User: The target is a DUF1830 domain-containing protein from Cyanobacteriota, and the binder is a nanobody.

Target sequence: MDLELSYKRYQLDIPRGIWQEFFAQLTDEHRGRLITVKQLDQELGDFNVLCQKPLFSITYDQPDHSNDLMVTVNRFLGTREAVYAHRIVSPQAVSIVTDEDGAIQSCTITDEDYAQTVISFQFQRLSPPGGF

Starting nanobody: QVQLQESGGGLVQAGGSLKLSCTASGLTISDYFLGWFRQIARKKREFVASILPALDDINYLDSVKGRFIISRDDAKNTLYLQMNSLKPEDTAVYYCAAIDFSKRNPSGKRLYYWGQGTQVTVSS

Folding the sequences together gives this model.
Amino acid sequence: MDLELSYKRYQLDIPRGIWQEFFAQLTDEHRGRLITVKQLDQELGDFNVLCQKPLFSITYDQPDHSNDLMVTVNRFLGTREAVYAHRIVSPQAVSIVTDEDGAIQSCTITDEDYAQTVISFQFQRLSPPGGF
Amino acid sequence: QVQLQESGGGLVQAGGSLKLSCTASGLTISDYFLGWFRQIARKKREFVASILPALDDINYLDSVKGRFIISRDDAKNTLYLQMNSLKPEDTAVYYCAAIDFSKRNPSGKRLYYWGQGTQVTVSS
């Protein structure tokens, strides 16, 4: 009997050569979705940088420019203007966790000093009341 | 020159309250991720509370939610931590921090500005 459940998770490493297109597609698929950005620090432990903010964009700027990853969020659902950009300098590795259907659950970025930034994608189901 | 100076620590009975202050010079606090961290002897620093002024985004360690309140006064360039219903396990040195995630220090690490710390001791 197979004991695996429908919530099984898979981890994939994203090759550096496709980061720019990968994050552009991820942005297009998930703009407006609530995200939480957590910092994992070897000395200070885990803490949230952003909690449940609507995603505006995730962009990667190539090494011959700034070599950084920018996570941009809106203050409130429904606005289109970005209000805060969180910068991850000198990213070295990107991995994602998905469910069995390939739906993203989280994205982890590791930088040069091995600090990790975890972007968690909140479960998003439309509620029948309110029609949002 | 950036300086963060904590004050307001001390000895308090369990169930009591303290208000910590952190006054900054050389930076404008509303431009930074602001946090309180604590260190119990011979352990790593532990996150307690944060505020991101650009979004007014506030986060707490689960064990302090409902008891601690982070706030700021931009005119005084001062970050606060109101600590209520204190427990002996809250005993620690408390540090304020201002973090610029877009910059690194000369050693290549994230740019954190730290205060010198203030001792909070909660007696049972």
């Amino acid at each position: 009997m197979d004991l695996e459940l429908s919530y099984k998770r898979y981890q994939l490493d994203i090759p550096r050569g496709i980061w720019q297109e990968f994050f552009a597609q991820l942005t297009d698929e998930h703009r407006g979705r609530l995200i939480t950005v957590k910092q994992l620090d070897q000395e200070l432990g885990d803490f949230n940088v952003l909690c449940q903010k609507p995603l505006f964009s995730i962009t990667y700027d190539q090494p011959d420019h700034s070599n950084d990853l920018m996570v941009t969020v809106n203050r409130f659902l429904g606005t289109r203007e970005a209000v805060y950009a969180h910068r991850i300098v000198s990213p070295q590795a990107v991995s994602i966790v998905t469910d069995e259907d390939g739906a993203i659950q989280s994205c982890t970025i590791t930088d040069e000093d091995y600090a990790q930034t975890v972007i968690s994608f909140q479960f998003q189901r439309l509620s029948p009341p309110g029609g949002f | 020159q950036v300086q963060l100076q904590e004050s307001g620590g001390g000895l308090v009975q369990a169930g009591g309250s303290l208000k910590l202050s952190c006054t900054a010079s050389g930076l404008t606090i509303s431009d930074y991720f602001l946090g309180w961290f604590r260190q119990i002897a011979r352990k790593k620093r532990e996150f307690v509370a944060s505020i991101l002024p650009a979004l007014d985004d506030i986060n707490y360690l689960d064990s302090v939610k409902g008891r601690f309140i982070i706030s700021r006064d931009d005119a005084k360039n001062t970050l606060y931590l109101q600590m209520n219903s204190l427990k002996p396990e809250d005993t620690a040195v408390y540090y304020c921090a201002a973090i610029d995630f877009s910059k690194r220090n000369p050693s290549g690490k994230r740019l954190y500005y730290w205060g010198q710390g203030t001792q909070v001791t909660v007696s049972s």

What is the site like?

Model: It is mostly strands, where the target's hydrophobic Phe47, Val49, Leu50 and Val83 lie alongside charged Asp41, Lys53 and Arg75. Numbering is sequential along each chain, not by antibody convention. Every structure and outcome here is a computed view of the interface, not a laboratory measurement.

User: What happens to the binder with isoleucine in place of Asp56, aspartate in place of Phe101 and glutamate in place of Ser102?

Model: It is predicted to bind much more weakly. In CDR3, Phe101 rests against target Phe47, Val49 and His86, hydrophobic packing that aspartate probably cannot replace. In CDR2, position 56 loses its salt bridge to target Arg75, although Glu102 gains one to target Arg87.

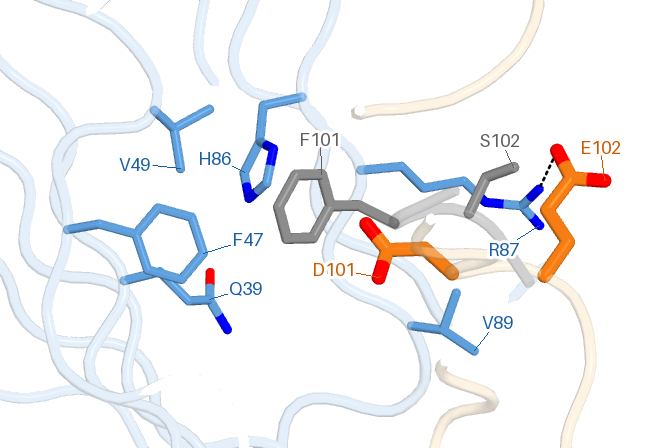
Aspartate in place of Phe101 and glutamate in place of Ser102 near target Phe47 and Arg87, with old side chains gray, new ones orange and target residues blue. Each close-up shows one of several predicted models, with close polar atoms joined by dashes; the text goes by what most predictions agree on, which may be fewer bonds.

User: And tyrosine in place of Leu52, with arginine in place of Tyr112?

Model: This comes out ahead in the prediction and becomes the working design. Position 52 leaves target Tyr84 to lie against Val49 and hydrogen-bond to the Ala85 backbone. Arg112 turns a hydrogen bond with target Asp41 into a salt bridge. Either change could be responsible.

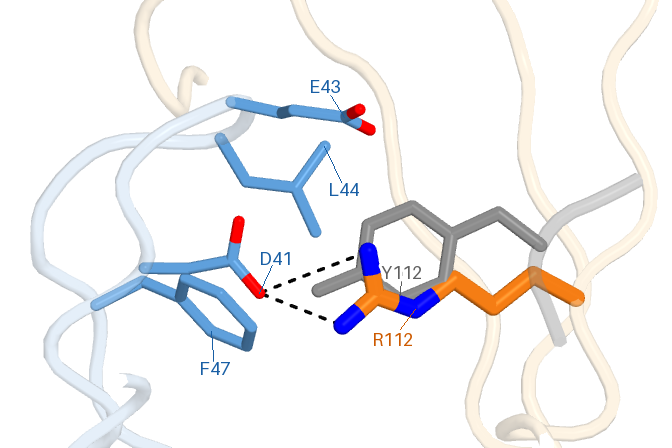
Arginine in place of Tyr112, near target Asp41 and Leu44.

User: What about leucine in place of Tyr52, isoleucine in place of Leu55 and tryptophan in place of Asp57?

Model: The step is computed to be strongly unfavorable. These CDR2 positions lose their hydrogen bonds to target Ala85, Lys53 and Cys51. Tryptophan finds hydrophobic partners, but the binder shifts, perhaps to accommodate its bulk.

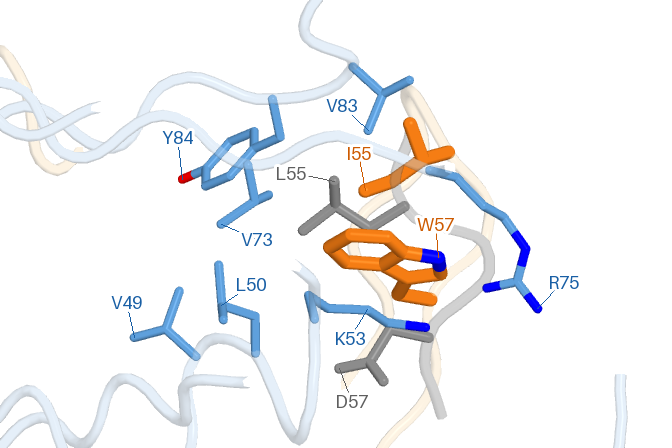
Tryptophan in place of Asp57 and isoleucine in place of Leu55, near target Leu50 and Val83.

User: Phenylalanine in place of Tyr52 and leucine in place of Phe101?

Model: That pair underperforms badly in silico. Lacking the hydroxyl, Phe52 makes no bond to target Ala85, while Leu101 gives up target Phe47, Val49 and His86. Both settle against target Tyr84 instead.

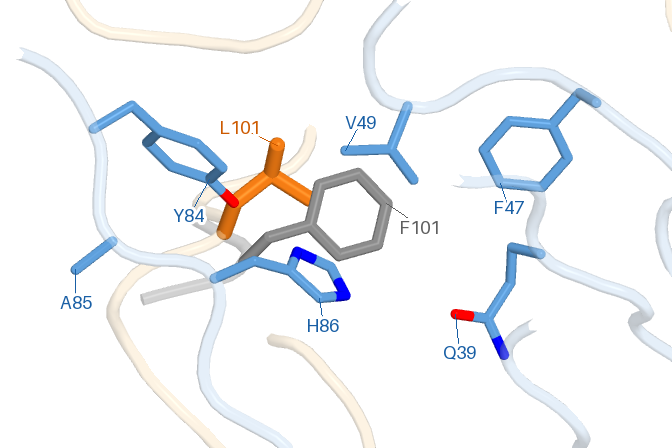
Leucine in place of Phe101, near target Phe47 and Tyr84.

User: How about valine in place of Phe33, glutamate in place of Arg104 and glutamine in place of Arg112?

Model: A much weaker binder is expected. In CDR1, valine seems too short to cover target Phe47 and Val49 as the ring does. Packing against target Val89 fades, and the Asp41 salt bridge disappears.

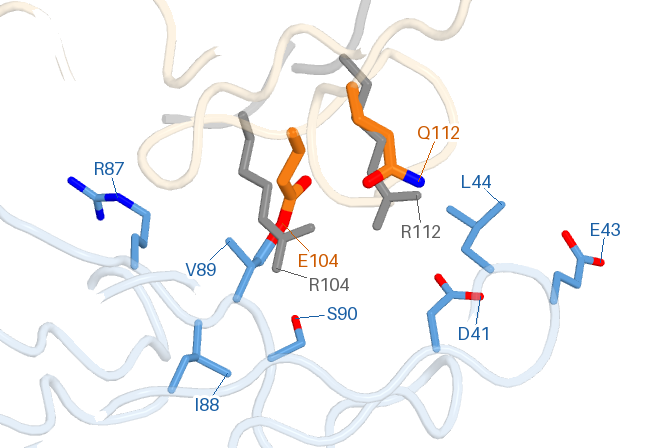
Glutamate in place of Arg104 and glutamine in place of Arg112, near target Val89 and Asp41.

User: Aspartate in place of Ser50, isoleucine in place of Leu55 and tyrosine in place of Phe101?

Model: This comes out far behind in the prediction. Ile55 loses target Val73, Tyr101 loses target Phe47, and Asp50 brings a possibly unwelcome charge near that ring. This step cannot separate their effects.

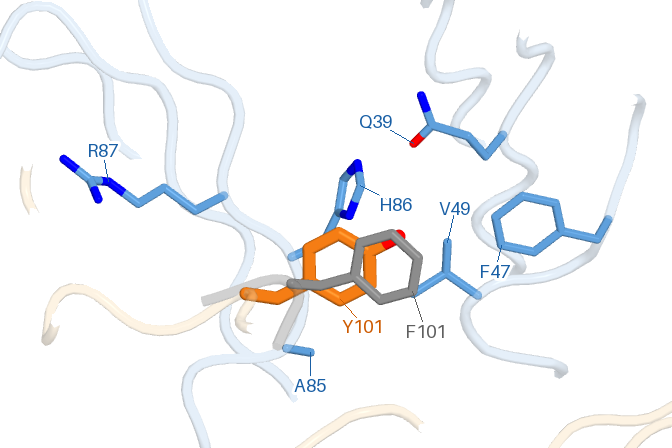
Tyrosine in place of Phe101, near target Phe47 and Arg87.

User: What if tyrosine in place of Phe101 comes with glutamate in place of Asp57 and aspartate in place of Asn59?

Model: Predicted binding is about the same, so the working design stays. Glu57 keeps the bond to the target's Cys51 backbone and adds a salt bridge to Lys53, while Asp59 hydrogen-bonds to target Asn48. Tyr101 thus looks tolerable, at least in this company.

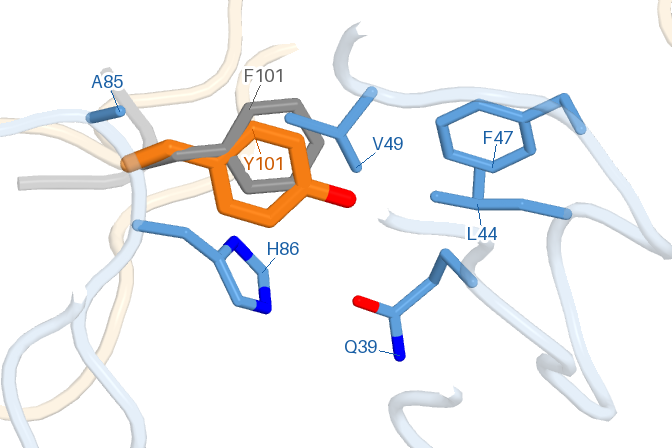
Tyrosine in place of Phe101, near target Val49 and His86.

User: Lysine in place of Phe33, leucine in place of Ala54 and asparagine in place of Ser102?

Model: Together they are computed to be very unfavorable. Lys33 reaches the target backbone at Asn48 and Val49 but abandons target Phe47. That lost aromatic packing may outweigh the new contacts of Leu54 and Asn102 with target Val83 and Arg87.

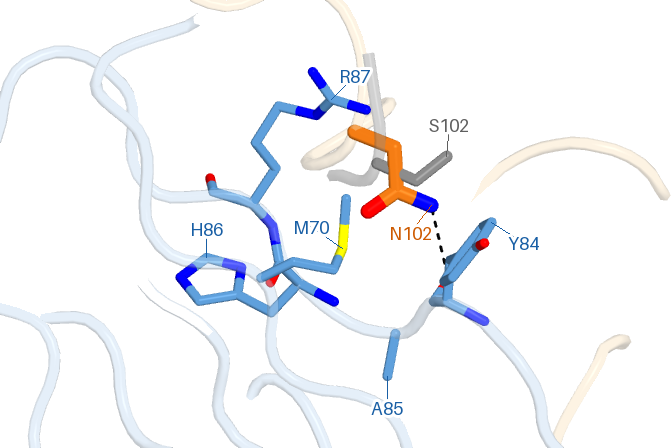
Asparagine in place of Ser102, near target Tyr84 and Arg87.

User: And asparagine in place of Ser102 with isoleucine in place of Ala54 and threonine in place of Arg112?

Model: The prediction comes out level, and the changes are not kept. Asn102 bonds to the target backbone at Tyr84 and Arg87, and Ile54 meets target Val83, possibly offsetting the lost Asp41 salt bridge. This makes Lys33 the likelier problem in the previous step.

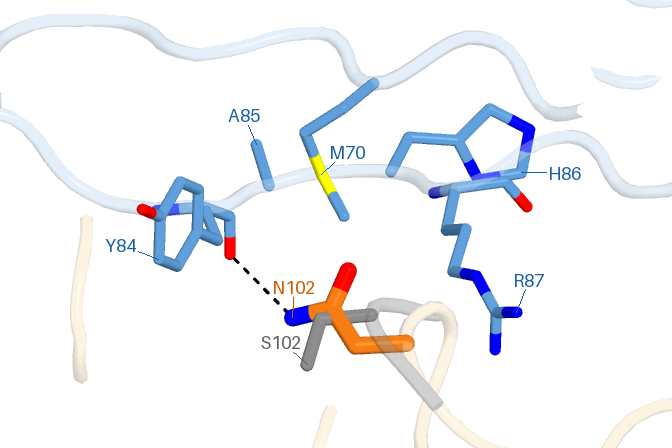
Asparagine in place of Ser102, near target Met70, Tyr84 and Arg87.

User: Threonine in place of Ser50 and serine in place of Asp56?

Model: Binding is predicted to be far weaker. Both positions only graze the target before and after, and although binder Ser102 slips off target Tyr84, the contacts do not explain so large a drop.

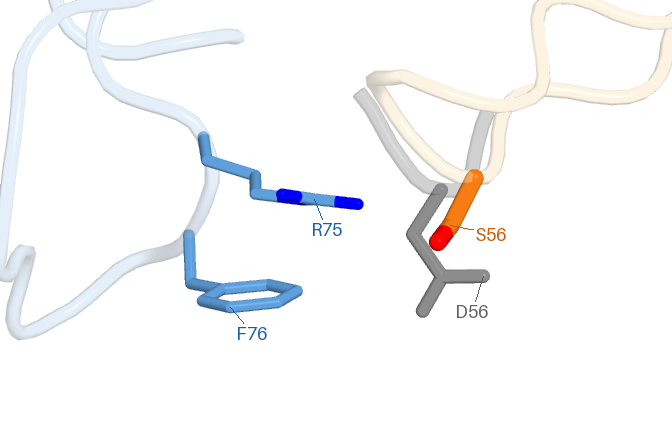
Serine in place of Asp56, near target Arg75 and Phe76.

User: What about lysine in place of Tyr52 and glutamine in place of Arg112?

Model: This design underperforms by a wide margin in silico. Lys52 trades target Val49 and Ala85 for Tyr84. Neutral Gln112 hydrogen-bonds to target Glu43 but cannot keep the salt bridge to Asp41.

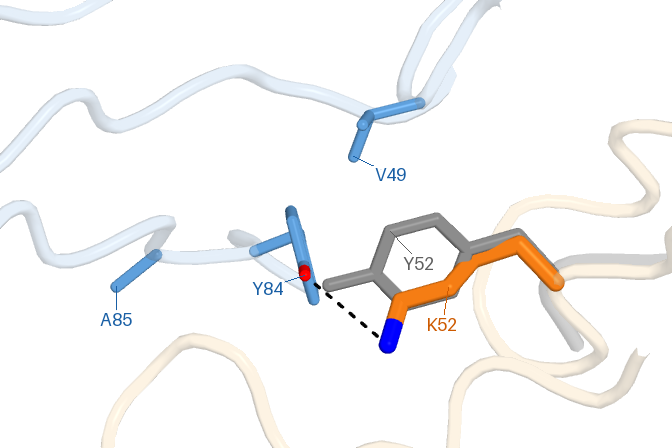
Lysine in place of Tyr52, near target Val49, Tyr84 and Ala85.

User: Glycine in place of Ser102, arginine in place of Lys103 and serine in place of Arg104?

Model: This is predicted to bind more tightly, and all three changes join the working design. The new residues only brush the target. The added contacts are in CDR2, where Tyr52 lies against target Ala85 and Asp56 engages target Arg75 and Phe76. The altered CDR3 may let that loop seat better.

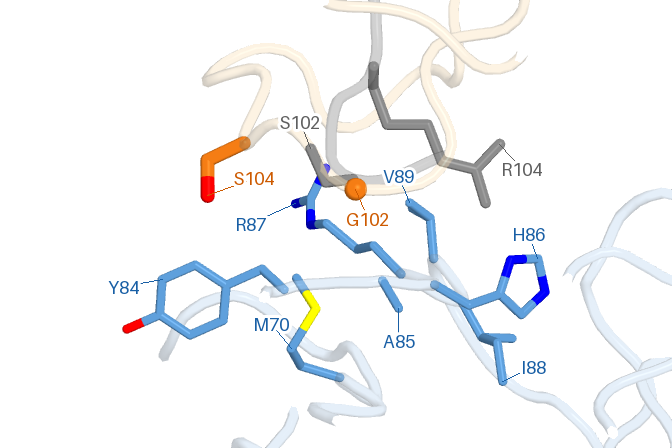
Glycine in place of Ser102 and serine in place of Arg104, near target Tyr84 and Val89.

User: Isoleucine in place of Asp57 and valine in place of Asn59?

Model: The result is expected to be a much weaker binder. Ile57 still lies against target Leu50 and Lys53, but its side chain cannot hydrogen-bond to the Cys51 backbone. Val59 touches that cysteine, apparently without compensating.

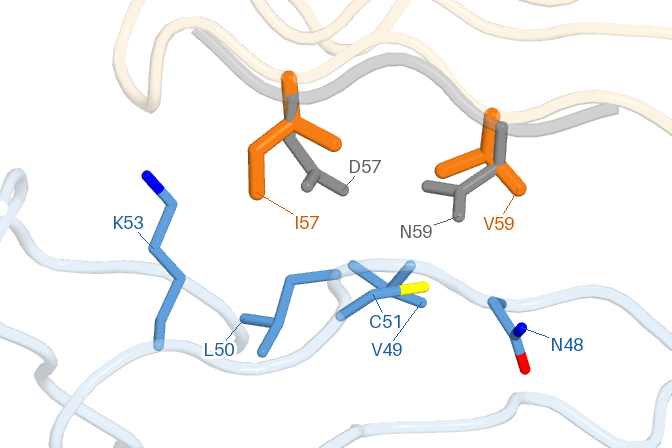
Isoleucine in place of Asp57 and valine in place of Asn59, near target Cys51 and Lys53.

User: How do leucine in place of Tyr52 and tyrosine in place of Leu55 fare?

Model: They come out far behind in the prediction. The bond to target Ala85 goes again. Leu55 nestles among target Leu50, Val73, Val83 and Ala85, whereas tyrosine retains only Val83, suggesting a poor fit.

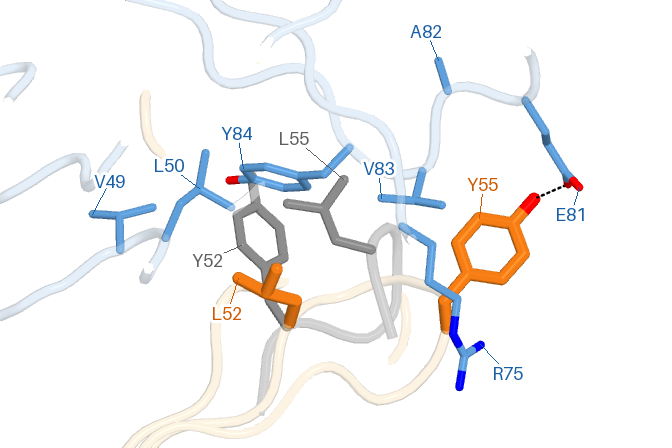
Tyrosine in place of Leu55 and leucine in place of Tyr52 near target Val83 and Tyr84, with the old binder overlaid on the new pose.

User: Methionine in place of Pro53 and aspartate in place of Leu55?

Model: That is computed to be highly unfavorable. Met53 leans on target Arg75 and Asp55 pairs with target Lys53, but leucine's hydrophobic contacts vanish. Removing proline may also loosen the loop.

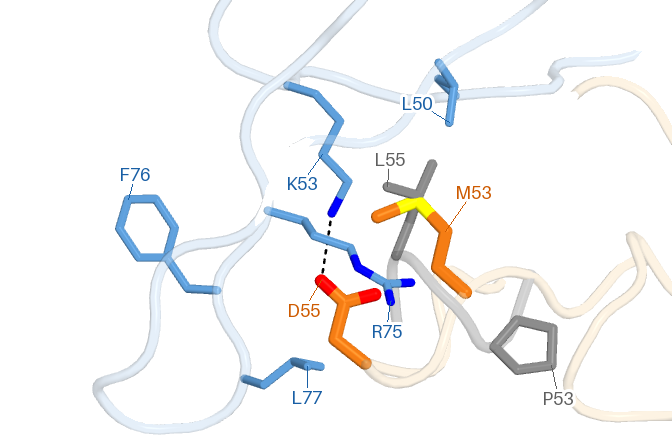
Aspartate in place of Leu55 and methionine in place of Pro53 near target Lys53 and Arg75, with the old binder overlaid on the new pose.

User: Phenylalanine in place of Leu55 and leucine in place of Gly108?

Model: The pair is predicted to bind more weakly. Phe55 keeps leucine's partners, which may be why the drop is milder, but Asp56 loses its salt bridge to target Arg75. Leu108 scarcely reaches the target, though it could restrict CDR3's shape.

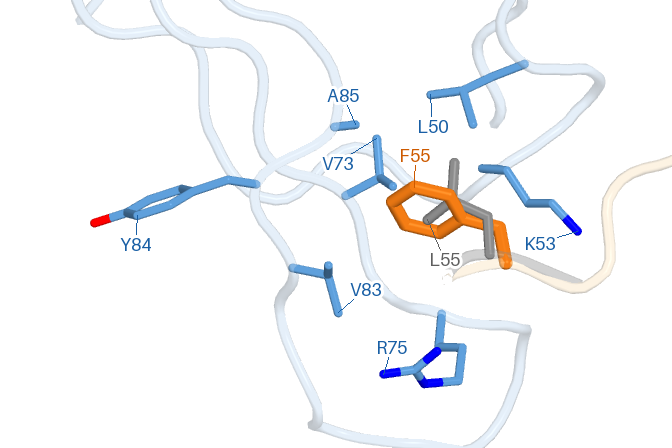
Phenylalanine in place of Leu55, near target Leu50, Val73 and Val83.

User: Phenylalanine in place of Gly102 and valine in place of Arg110?

Model: This underperforms in silico. Phe102 adds packing against target Met70 and Tyr84, while Val110 loses only glancing contacts, including target Asp111. The contacts offer no clear explanation.

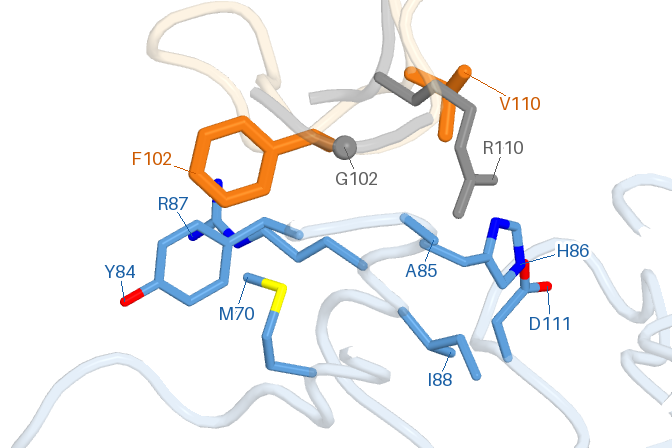
Phenylalanine in place of Gly102 and valine in place of Arg110, near target Met70, Tyr84 and Asp111.

User: Tyrosine in place of Phe33, leucine in place of Ser50 and glutamate in place of Phe101?

Model: Much weaker binding is predicted. Tyr33 and Glu101 hydrogen-bond to target His86 and Gln39 respectively, but both leave target Phe47, which Leu50 now touches. Tyr52 also loses target Ala85. Polar contacts seem a poor exchange for aromatic packing here.

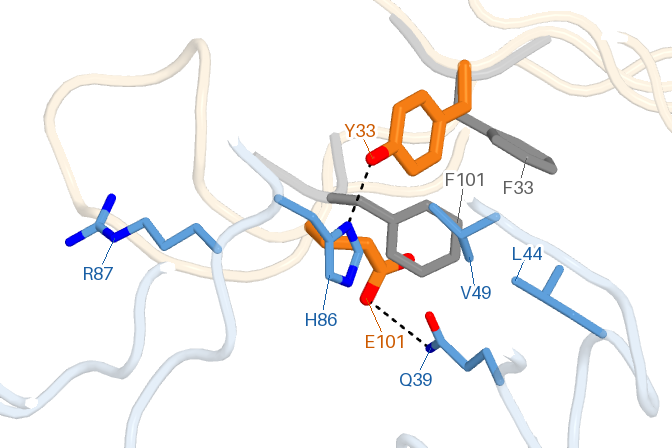
Glutamate in place of Phe101 and tyrosine in place of Phe33 near target Gln39 and His86, with the old binder overlaid on the new pose.

User: Which design is best overall?

Model: The working design carrying Tyr52, Gly102, Arg103, Ser104 and Arg112. It is expected to be a far stronger binder than the start, and its interface is predicted with confidence.

Its sequence: QVQLQESGGGLVQAGGSLKLSCTASGLTISDYFLGWFRQIARKKREFVASIYPALDDINYLDSVKGRFIISRDDAKNTLYLQMNSLKPEDTAVYYCAAIDFGRSNPSGKRLRYWGQGTQVTVSS

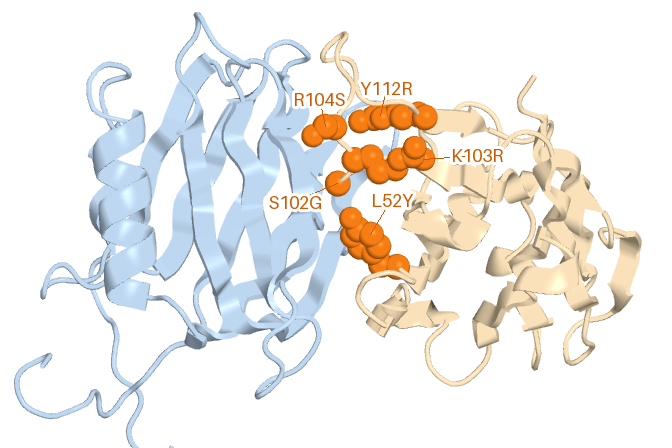
The whole final complex, with the target pale blue, the binder pale orange and side chains that differ from the start as orange spheres.

User: What does this target want from a binder?

Model: The predictions favor aromatic rings at binder positions 33 and 101 over target Phe47 and Val49, with the framework's Phe37, Phe47 and Trp114 covering the patch around target Leu44 and Phe47. In CDR2, they favor Tyr52 bonding to the target's Ala85 backbone, Leu55 in the hydrophobic cluster, Asp56 facing target Arg75, and an acidic residue at 57 bonding to the target's Cys51 backbone. Arg112 suits target Asp41 and Glu43 but appears replaceable, and small residues do well at binder positions 102 and 104.

They disfavor charges at binder positions 33, 55 and 101, and giving up CDR2's hydrogen bonds for hydrophobic contact. Because every step combines changes, each of these single-position preferences remains an inference.